Side-chain changes in an antibody Fv modelled against a bacterial monooxygenase

The target is an antibiotic biosynthesis monooxygenase from Gemmatimonadota. Its site combines helices, strands and loops, including an acidic stretch from Glu84 to Glu94 that also carries Trp90 and Leu92. All structures and effects described here are computed predictions that no experiment has verified.

Target sequence: MPRTLTMSRVRVRAGAEGDYLAAIRELAALHEARGRHLWVFRGAGRPGRFLECSESRDADTHRTVAPATDGERRLEARIRAVAEYEPEAWDLWEEVRSES

Starting Fv: VH: DVQLQESGPSLVKPSQTLSLTCSVTGDSVGYRAWSWIRKFPGNRLEYMGYVNVFGYTAYNPSLKSRISITRDTSKNQYYLDLNSVTTEDTATYYCANRRLTYWGQGTLVTVSA VL: DIVLTQSPATLSVTPGNSVSLSCRASQSLDDKLHWYQQKSHESPRLLIKYASTLESGIPSRFSGSGSGTDFTLSINSVETEDFGMYFCQQAYIELLTFGGGTKLEIK

Predicted starting complex, target first:
Amino acid sequence: MPRTLTMSRVRVRAGAEGDYLAAIRELAALHEARGRHLWVFRGAGRPGRFLECSESRDADTHRTVAPATDGERRLEARIRAVAEYEPEAWDLWEEVRSES
Amino acid sequence: DVQLQESGPSLVKPSQTLSLTCSVTGDSVGYRAWSWIRKFPGNRLEYMGYVNVFGYTAYNPSLKSRISITRDTSKNQYYLDLNSVTTEDTATYYCANRRLTYWGQGTLVTVSA
Amino acid sequence: DIVLTQSPATLSVTPGNSVSLSCRASQSLDDKLHWYQQKSHESPRLLIKYASTLESGIPSRFSGSGSGTDFTLSINSVETEDFGMYFCQQAYIELLTFGGGTKLEIK
Repeated sequence: MPRTLTMSRVRVRAGAEGDYLAAIRELAALHEARGRHLWVFRGAGRPGRFLECSESRDADTHRTVAPATDGERRLEARIRAVAEYEPEAWDLWEEVRSES
Repeated sequence: DVQLQESGPSLVKPSQTLSLTCSVTGDSVGYRAWSWIRKFPGNRLEYMGYVNVFGYTAYNPSLKSRISITRDTSKNQYYLDLNSVTTEDTATYYCANRRLTYWGQGTLVTVSA
Repeated sequence: DIVLTQSPATLSVTPGNSVSLSCRASQSLDDKLHWYQQKSHESPRLLIKYASTLESGIPSRFSGSGSGTDFTLSINSVETEDFGMYFCQQAYIELLTFGGGTKLEIK
């Protein structure tokens, strides 16, 4: 089964990068518990712009069926208080492999 | 070749819950974030909210206590529940991807006694 | 909330003529403004994304311009299939909003 990835472009409000980074680091830890590996990249030369990359072994790992916990919901609310996600956010990509 | 199709009741009584289904073909509900939008009489469009690939939701604040968007990836469907409806909720309801590039055909829901 | 004001509300045009539709935002959107067409009995169709980028499959007679608060959709040489409603939509903040629409009708 192919490895999967989501990439989301994020605009963070001026002065709120610290709050955003703190919250997204906590979210990364929750992603690890679900088998997702979350990285955050700063837009080079673009203040307030970030790229969130989340990777999983397969699509089923990425698309958990279980409802979000109260902790996850509160953390998402903290992030959205300071960040706007571009419309293309959370589209899923599958790794293309040459081997079978 | 993504297609979305709304289904559900066309008539709902005040105070009841409006429940709609979006059936998706040509894509997987678990691969994208998915939205609900409605169009009122008089052509006003209102974005209602979305569910993302992780199952997290975001709702229009005007609806947050009444709205629930859920999904069932095994049926390739996602859902809208809108509680405690009034006649002001009469509208055509659309499902769409979050980018708003693929839309369902829309379903008219009338709220009346 | 970001309010989008479209004008005119109705625009009557003879096919073959060119028209421009206006969308004004209550605050700067940079280029985060999209245009949709909705014909009778159809769902909305994306025409222009990010103020000026033509969506794949949309005829080149459609174009968009503007940034900040003032945006324009232009239709060069209107065809009979172009009649219907046109909406602008902001994507600057998560609470997406739409303009009130412009009806393009045959004169």

Numbering is sequential along each chain. Antibody residues are marked heavy or light, and unmarked residues belong to the target. Each step modifies the parent, the best design so far.

Step 1 is heavy Y31I, in CDR-H1. The tyrosine rests against Ala59, Arg63 and Leu92, hydrogen-bonds to Glu94, and pairs its backbone with that of Leu92. The predicted effect on binding is strongly unfavorable. The model cannot place the variant reliably, but isoleucine probably lacks the reach and flat surface to replace the ring.

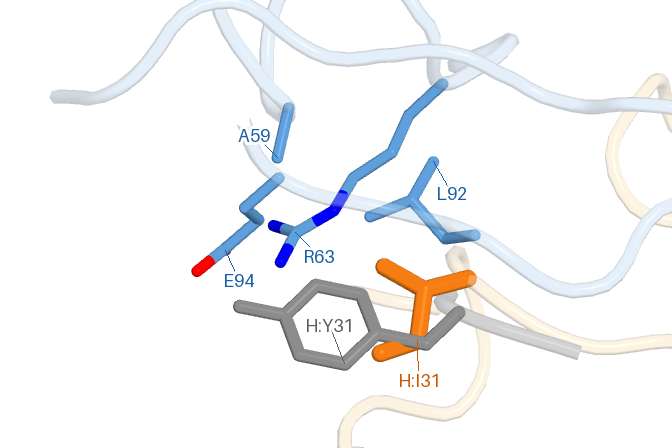
Heavy Y31I near Ala59, Arg63, Leu92 and Glu94, with the old side chain gray, the new one orange and target residues blue. Each close-up shows one of several predicted models, with close polar atoms joined by dashes; the text counts only contacts that most of the models share.

Step 2 is heavy R99E/light E94M, one change in each CDR3. Heavy Arg99 lies against Glu88, while light Glu94 sits beside Glu84 and hydrogen-bonds to it and to the Tyr85 backbone. Given this pair, the antibody is predicted to bind worse. No dependable pose emerges, and this step alone cannot separate the two effects.

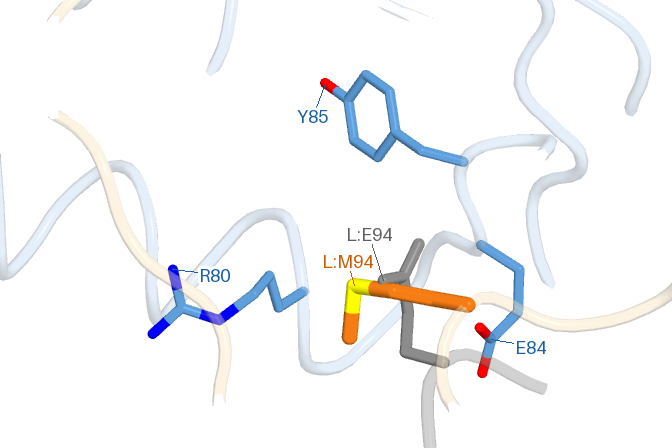
Light E94M with Arg80, Glu84 and Tyr85.

Step 3 is heavy R98N/light K32R. Heavy Arg98, in CDR-H3, hydrogen-bonds to the backbone of Tyr85, Glu86 and Pro87 and presses on Pro87 and Trp90. Light Lys32, in CDR-L1, has no consistent partner. The pair is expected to lower affinity sharply. The new contacts are uncertain, though suspicion falls on the arginine, which has more to lose.

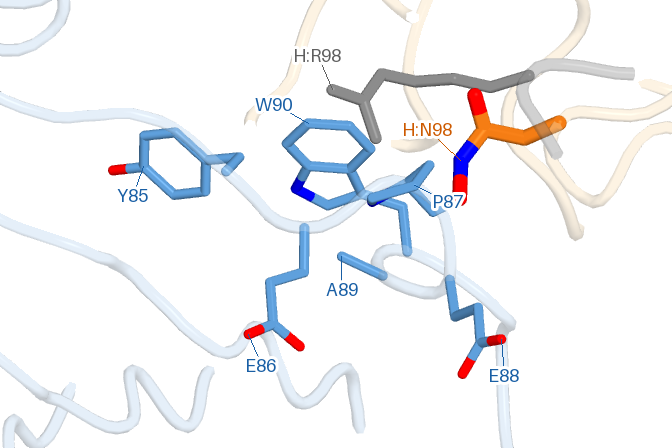
Heavy R98N beside the stretch from Tyr85 to Trp90.

Step 4, heavy Y31H, puts a smaller ring in place of the tyrosine that spans Ala59, Arg63, Leu92 and Glu94. The change severely compromises predicted affinity and leaves the pose unresolved. Histidine is aromatic, but may be too short and polar to cover the same surface.

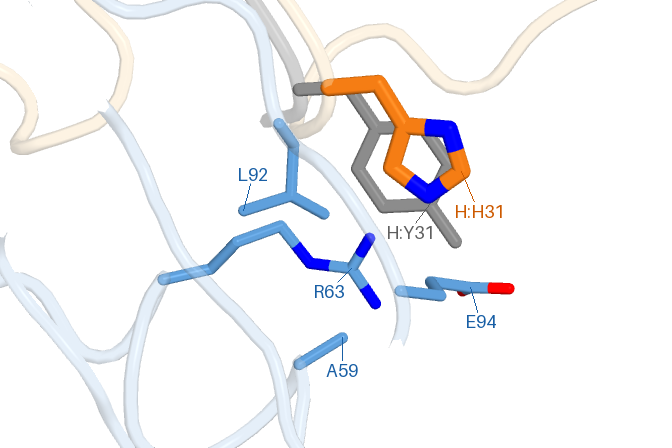
Heavy Y31H with Ala59, Arg63, Leu92 and Glu94.

Step 5, heavy Y31F/V53I, removes that tyrosine's hydroxyl and enlarges a CDR-H2 valine that touches Trp90. The computed verdict is unfavorable. With no trustworthy pose, either a lost bond to Glu94 or crowding at Trp90 could be responsible.

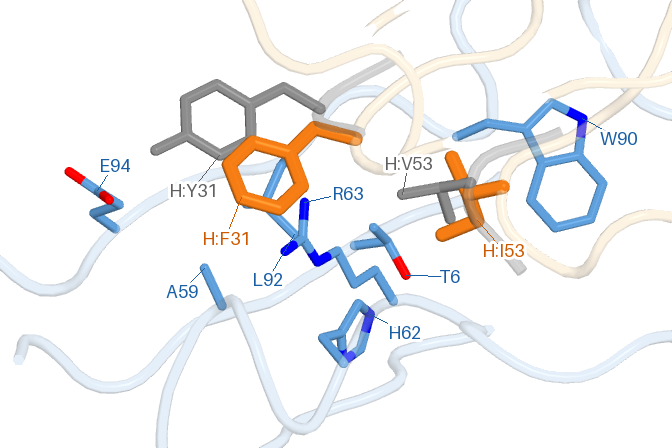
Heavy Y31F/V53I with target residues including Arg63, Trp90, Leu92 and Glu94.

Step 6 is heavy G30E, at a CDR-H1 glycine that only grazes Arg63. With this change the antibody is expected to bind much worse, and its placement becomes uncertain. So slight a contact does not explain the loss. The loop may need backbone angles that glycine adopts most easily.

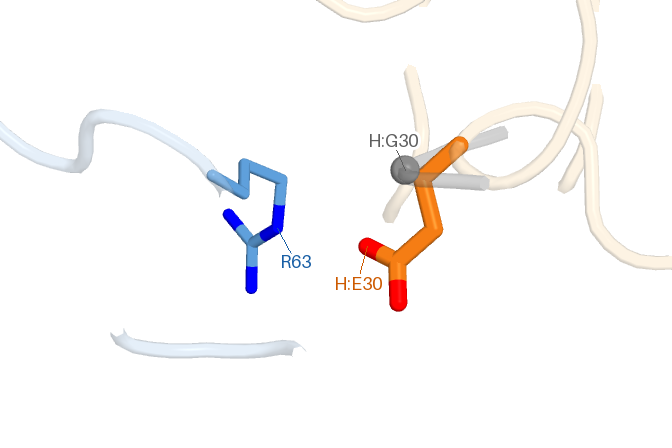
Heavy G30E beside Arg63.

Step 7 is heavy A33F, at a CDR-H1 alanine just within reach of Trp90. Affinity is expected to fall steeply. The model settles on no arrangement, perhaps because a phenyl ring cannot fit where a methyl group sits.

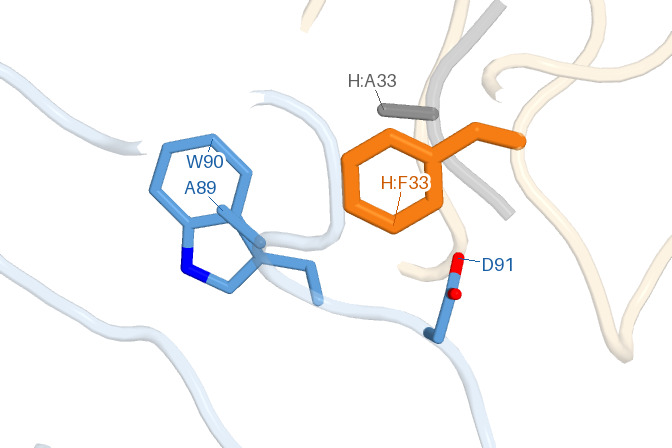
Heavy A33F with Ala89, Trp90 and Asp91.

Step 8 is heavy N52I/F54T, in CDR-H2. Both original residues touch Trp90, and the phenylalanine also nestles against His31, Arg36 and His62. The pair greatly weakens predicted binding, leaving no credible pose. Threonine would fill little of the ring's space, although the isoleucine may share the blame.

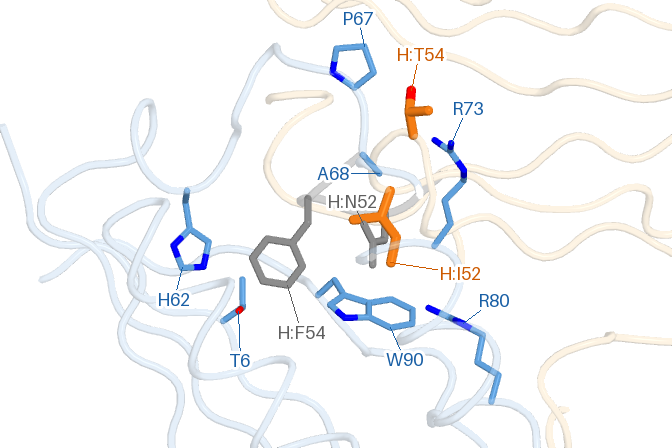
Heavy N52I/F54T laid onto the parent's pose, with target residues including Thr6, His62 and Trp90.

Step 9 takes heavy Y31F alone, deleting only the hydroxyl from the tyrosine next to Glu94. The prediction is unfavorable, though less so than for isoleucine or histidine. The pose is again unsettled, but the series suggests that both the six-membered ring and its hydroxyl contribute in this parent. It also shows that step 5 did not need heavy V53I to fall behind.

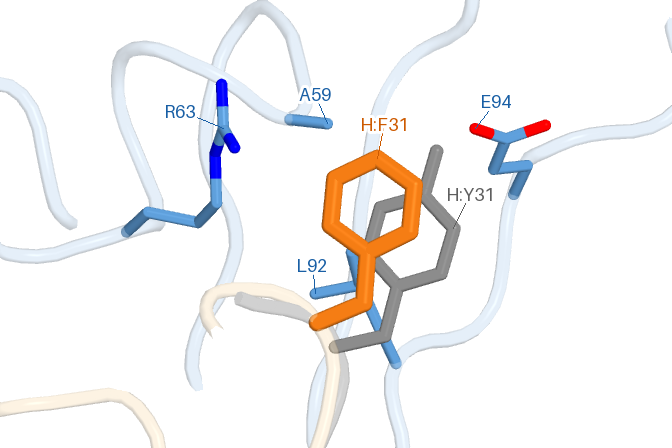
Heavy Y31F with Ala59, Arg63, Leu92 and Glu94.

Step 10 is heavy R32L, at a CDR-H1 arginine that hydrogen-bonds to the Leu92 backbone. An antibody with this leucine is predicted to bind far worse. Its contacts cannot be read with confidence, but leucine may give up the polar contact without supplying a useful fit in return.

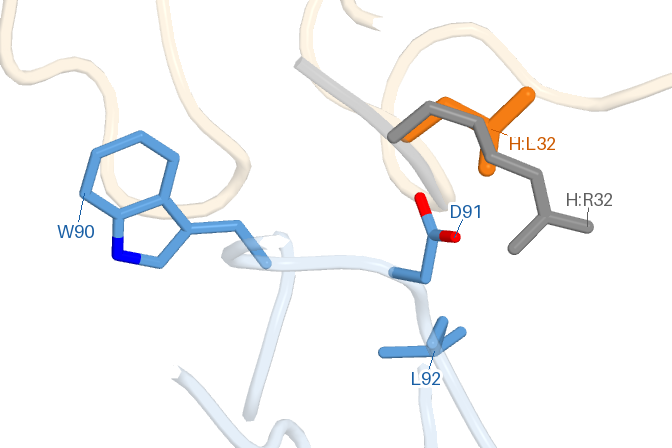
Heavy R32L with Trp90, Asp91 and Leu92.

Step 11 takes heavy R98N alone, shortening the side chain that reaches Tyr85, Glu86, Pro87 and Trp90. A large drop in affinity is expected, with no reliable pose. Asparagine is probably too short to bridge these partners, and its loss is enough to account for step 3.

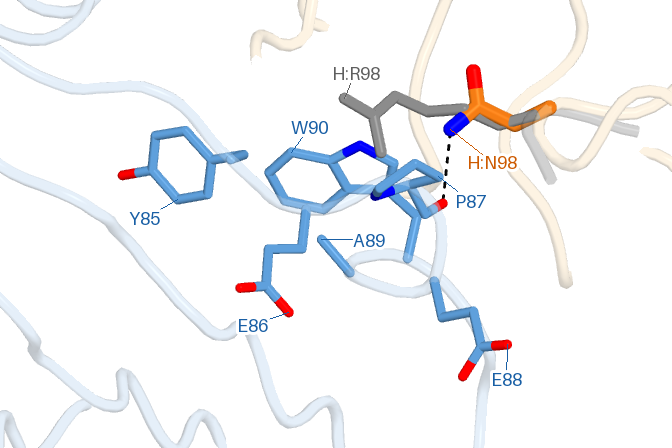
Heavy R98N with Tyr85, Glu86, Pro87 and Trp90 among the residues drawn.

Step 12 takes light E94M alone, replacing the glutamate that bonds to the Tyr85 backbone and lies close to the like-charged Glu84. The change greatly boosts predicted affinity, and the variant becomes the parent. Methionine keeps the backbone hydrogen bond to Glu84, but loses the packing there and the bond to Tyr85. Relief of charge repulsion probably outweighs these losses.

Elsewhere, heavy Arg32 gains a salt bridge to Asp91, heavy Phe54 reaches Ser54 and heavy Tyr56 reaches Leu27. Heavy Tyr31 loses contact with Arg63, and heavy Tyr50 its bond to Arg80. The result also points to heavy R99E as the liability in step 2.

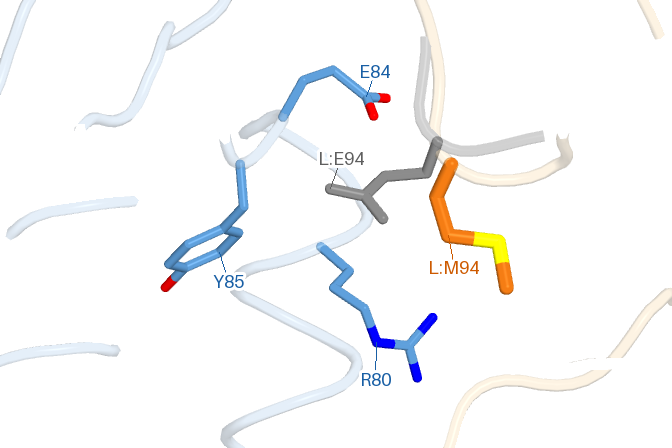
Light E94M beside Arg80, Glu84 and Tyr85.

Step 13 is heavy R98Y, at the arginine that still holds the backbone from Tyr85 to Pro87 and touches Trp90. Its computed effect is very unfavorable, and the placement is doubtful. A single hydroxyl presumably cannot replace the several hydrogen-bond donors of a guanidinium group.

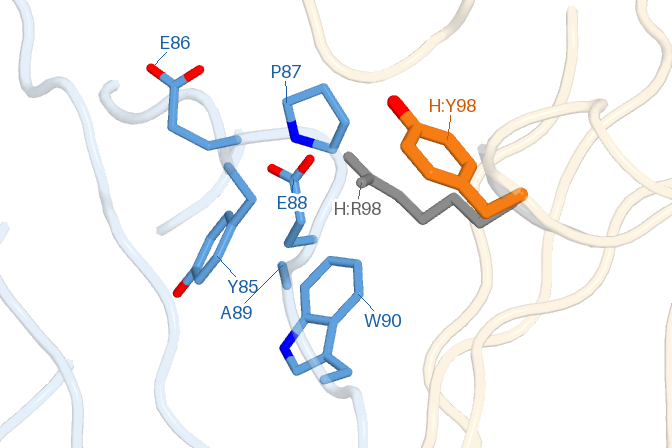
Heavy R98Y laid onto the parent's pose, beside Tyr85 through Trp90.

Step 14 is heavy F54R, at the ring now surrounded by His31, Arg36, Ser54, His62 and Trp90. Given arginine here, the antibody is expected to bind much worse. No firm pose results, but a positive charge beside Arg36 is plausibly a poor substitute for neutral aromatic packing.

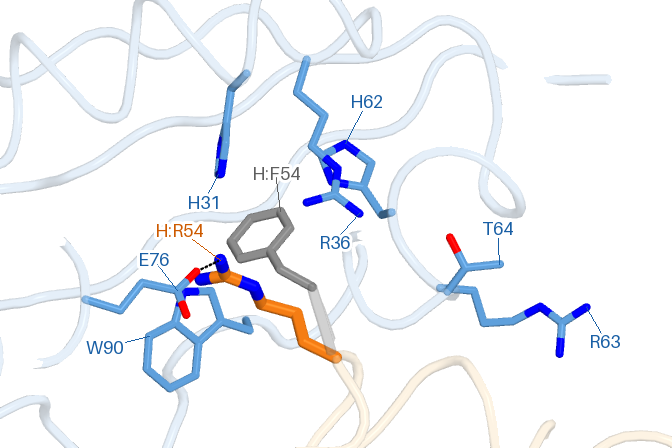
Heavy F54R with target residues including His31, Arg36, His62 and Trp90.

Step 15 is heavy R99E/light Y92F. In this parent heavy Arg99 touches Pro87, and light Tyr92, in CDR-L3, lies against Arg11 and bonds to it through its backbone. The pair is expected to reduce affinity greatly. The contacts are unresolved. A glutamate near the acidic loop is again suspect, but the missing hydroxyl may also matter.

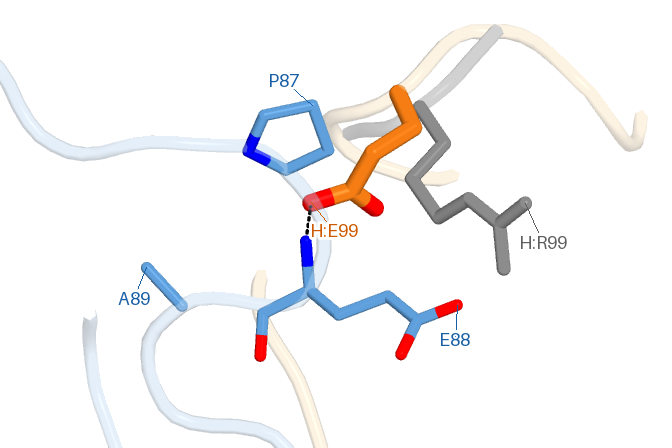
Heavy R99E with Pro87, Glu88 and Ala89.

Step 16, heavy R98Y/R99E, replaces both CDR-H3 arginines, the first bonded to the backbone from Tyr85 to Pro87 and the second resting on Pro87. The pair weakens predicted binding, though less than heavy R98Y alone. Heavy Tyr98 keeps only the Tyr85 bond and the Trp90 contact. Heavy Glu99 stays on Pro87 and bonds to the Glu88 backbone, but approaches the like-charged Asp91.

Heavy Tyr50 regains Arg80, while CDR-H1 loses hydrogen bonds to Arg63, Leu92 and Glu94. The new bond to Glu88 may partly offset the tyrosine's cost, a reminder that effects need not add.

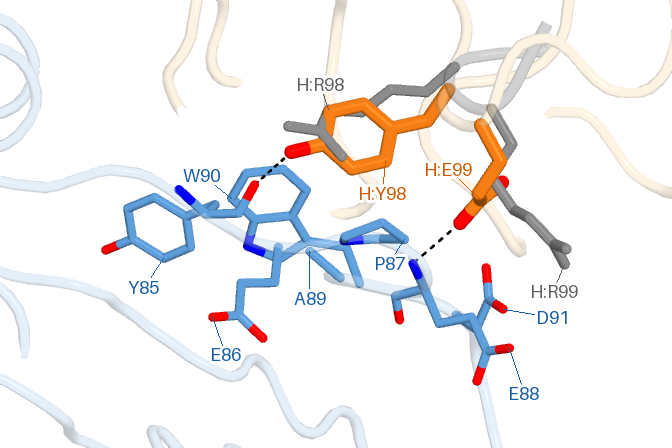
Heavy R98Y/R99E with the stretch from Tyr85 to Asp91.

Step 17 is heavy S28V/F54M. The CDR-H1 serine hydrogen-bonds to Arg63, and the phenylalanine sits among His31, Arg36, Ser54, His62 and Trp90. The model judges the pair strongly unfavorable and finds no convincing pose. Valine has no hydroxyl and methionine no flat ring, and their costs cannot be separated.

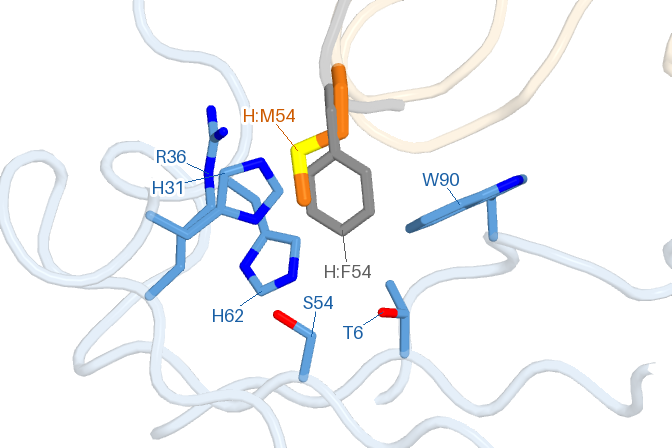
Heavy F54M with Thr6, His31, Arg36, Ser54, His62 and Trp90.

Step 18 is heavy R32P/light K32R. Heavy Arg32 forms a salt bridge with Asp91 and bonds to the Leu92 backbone, while light Lys32 only brushes Glu86. With both changes the antibody is predicted to bind better, and they are kept. Heavy Pro32 tucks against Arg63, Trp90 and Leu92. Light Arg32 forms a salt bridge with Glu86, despite the nearby positive charge of Arg11.

The backbone pairing with Leu92 passes from heavy Tyr31, which also stops packing there, to heavy Gly30, and heavy Ser28 releases Arg63. Light Tyr50 gains contact with Pro87, and light Met94 with Glu84. Proline may reshape the loop as leucine could not, but neither change can be credited alone.

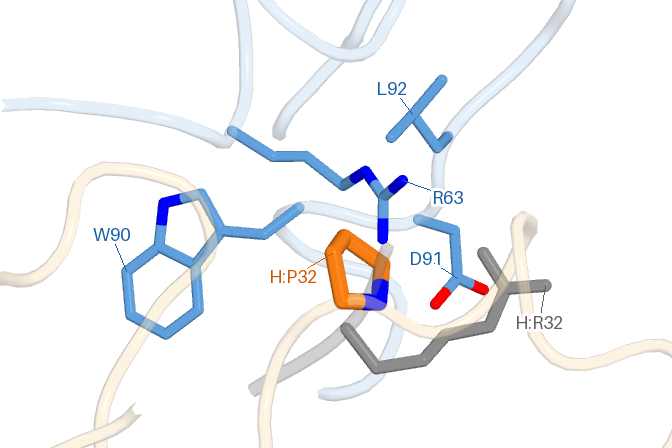
Heavy R32P with Arg63, Trp90, Asp91 and Leu92.

The best design carries heavy R32P and light K32R/E94M. It is predicted to bind far better than the starting Fv, with moderate confidence in the modelled interface.

Final Fv: VH: DVQLQESGPSLVKPSQTLSLTCSVTGDSVGYPAWSWIRKFPGNRLEYMGYVNVFGYTAYNPSLKSRISITRDTSKNQYYLDLNSVTTEDTATYYCANRRLTYWGQGTLVTVSA VL: DIVLTQSPATLSVTPGNSVSLSCRASQSLDDRLHWYQQKSHESPRLLIKYASTLESGIPSRFSGSGSGTDFTLSINSVETEDFGMYFCQQAYIMLLTFGGGTKLEIK

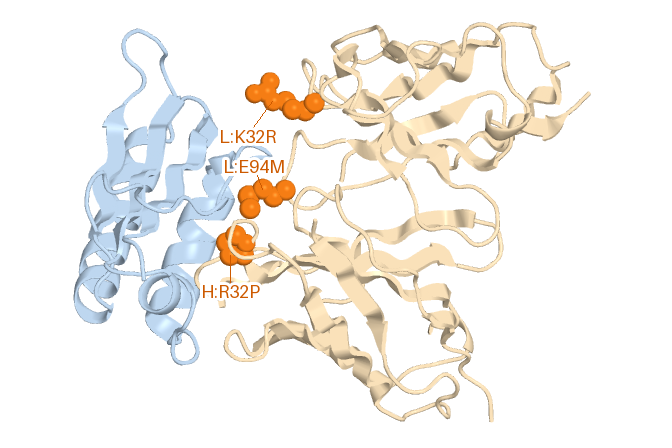
The whole final complex, with the target pale blue, the antibody pale orange and side chains that differ from the start as orange spheres.

The predictions favor close packing around Trp90, supplied by heavy Pro32, Tyr50, Asn52, Val53 and Arg98 and by light Met94. They favor neutral aromatics on the neighboring surface, with heavy Phe54 against His31, Arg36 and His62, and heavy Tyr56 against Leu27, Glu72 and Glu76. Along the acidic stretch, they favor arginines at heavy 98 and 99, the latter ending in a salt bridge with Asp91, and most clearly an uncharged methionine at light 94 beside Glu84. Heavy Pro32 and light Arg32 are supported only as a pair.

In CDR-H1, the predictions favor keeping heavy Gly30 and Ala33 small and retaining heavy Tyr31, although these were tested only before the loop's contacts shifted. They weigh against negative charge facing Glu84 or Asp91, added bulk at heavy 33, and loss of the ring at heavy 54 or the guanidinium at heavy 98.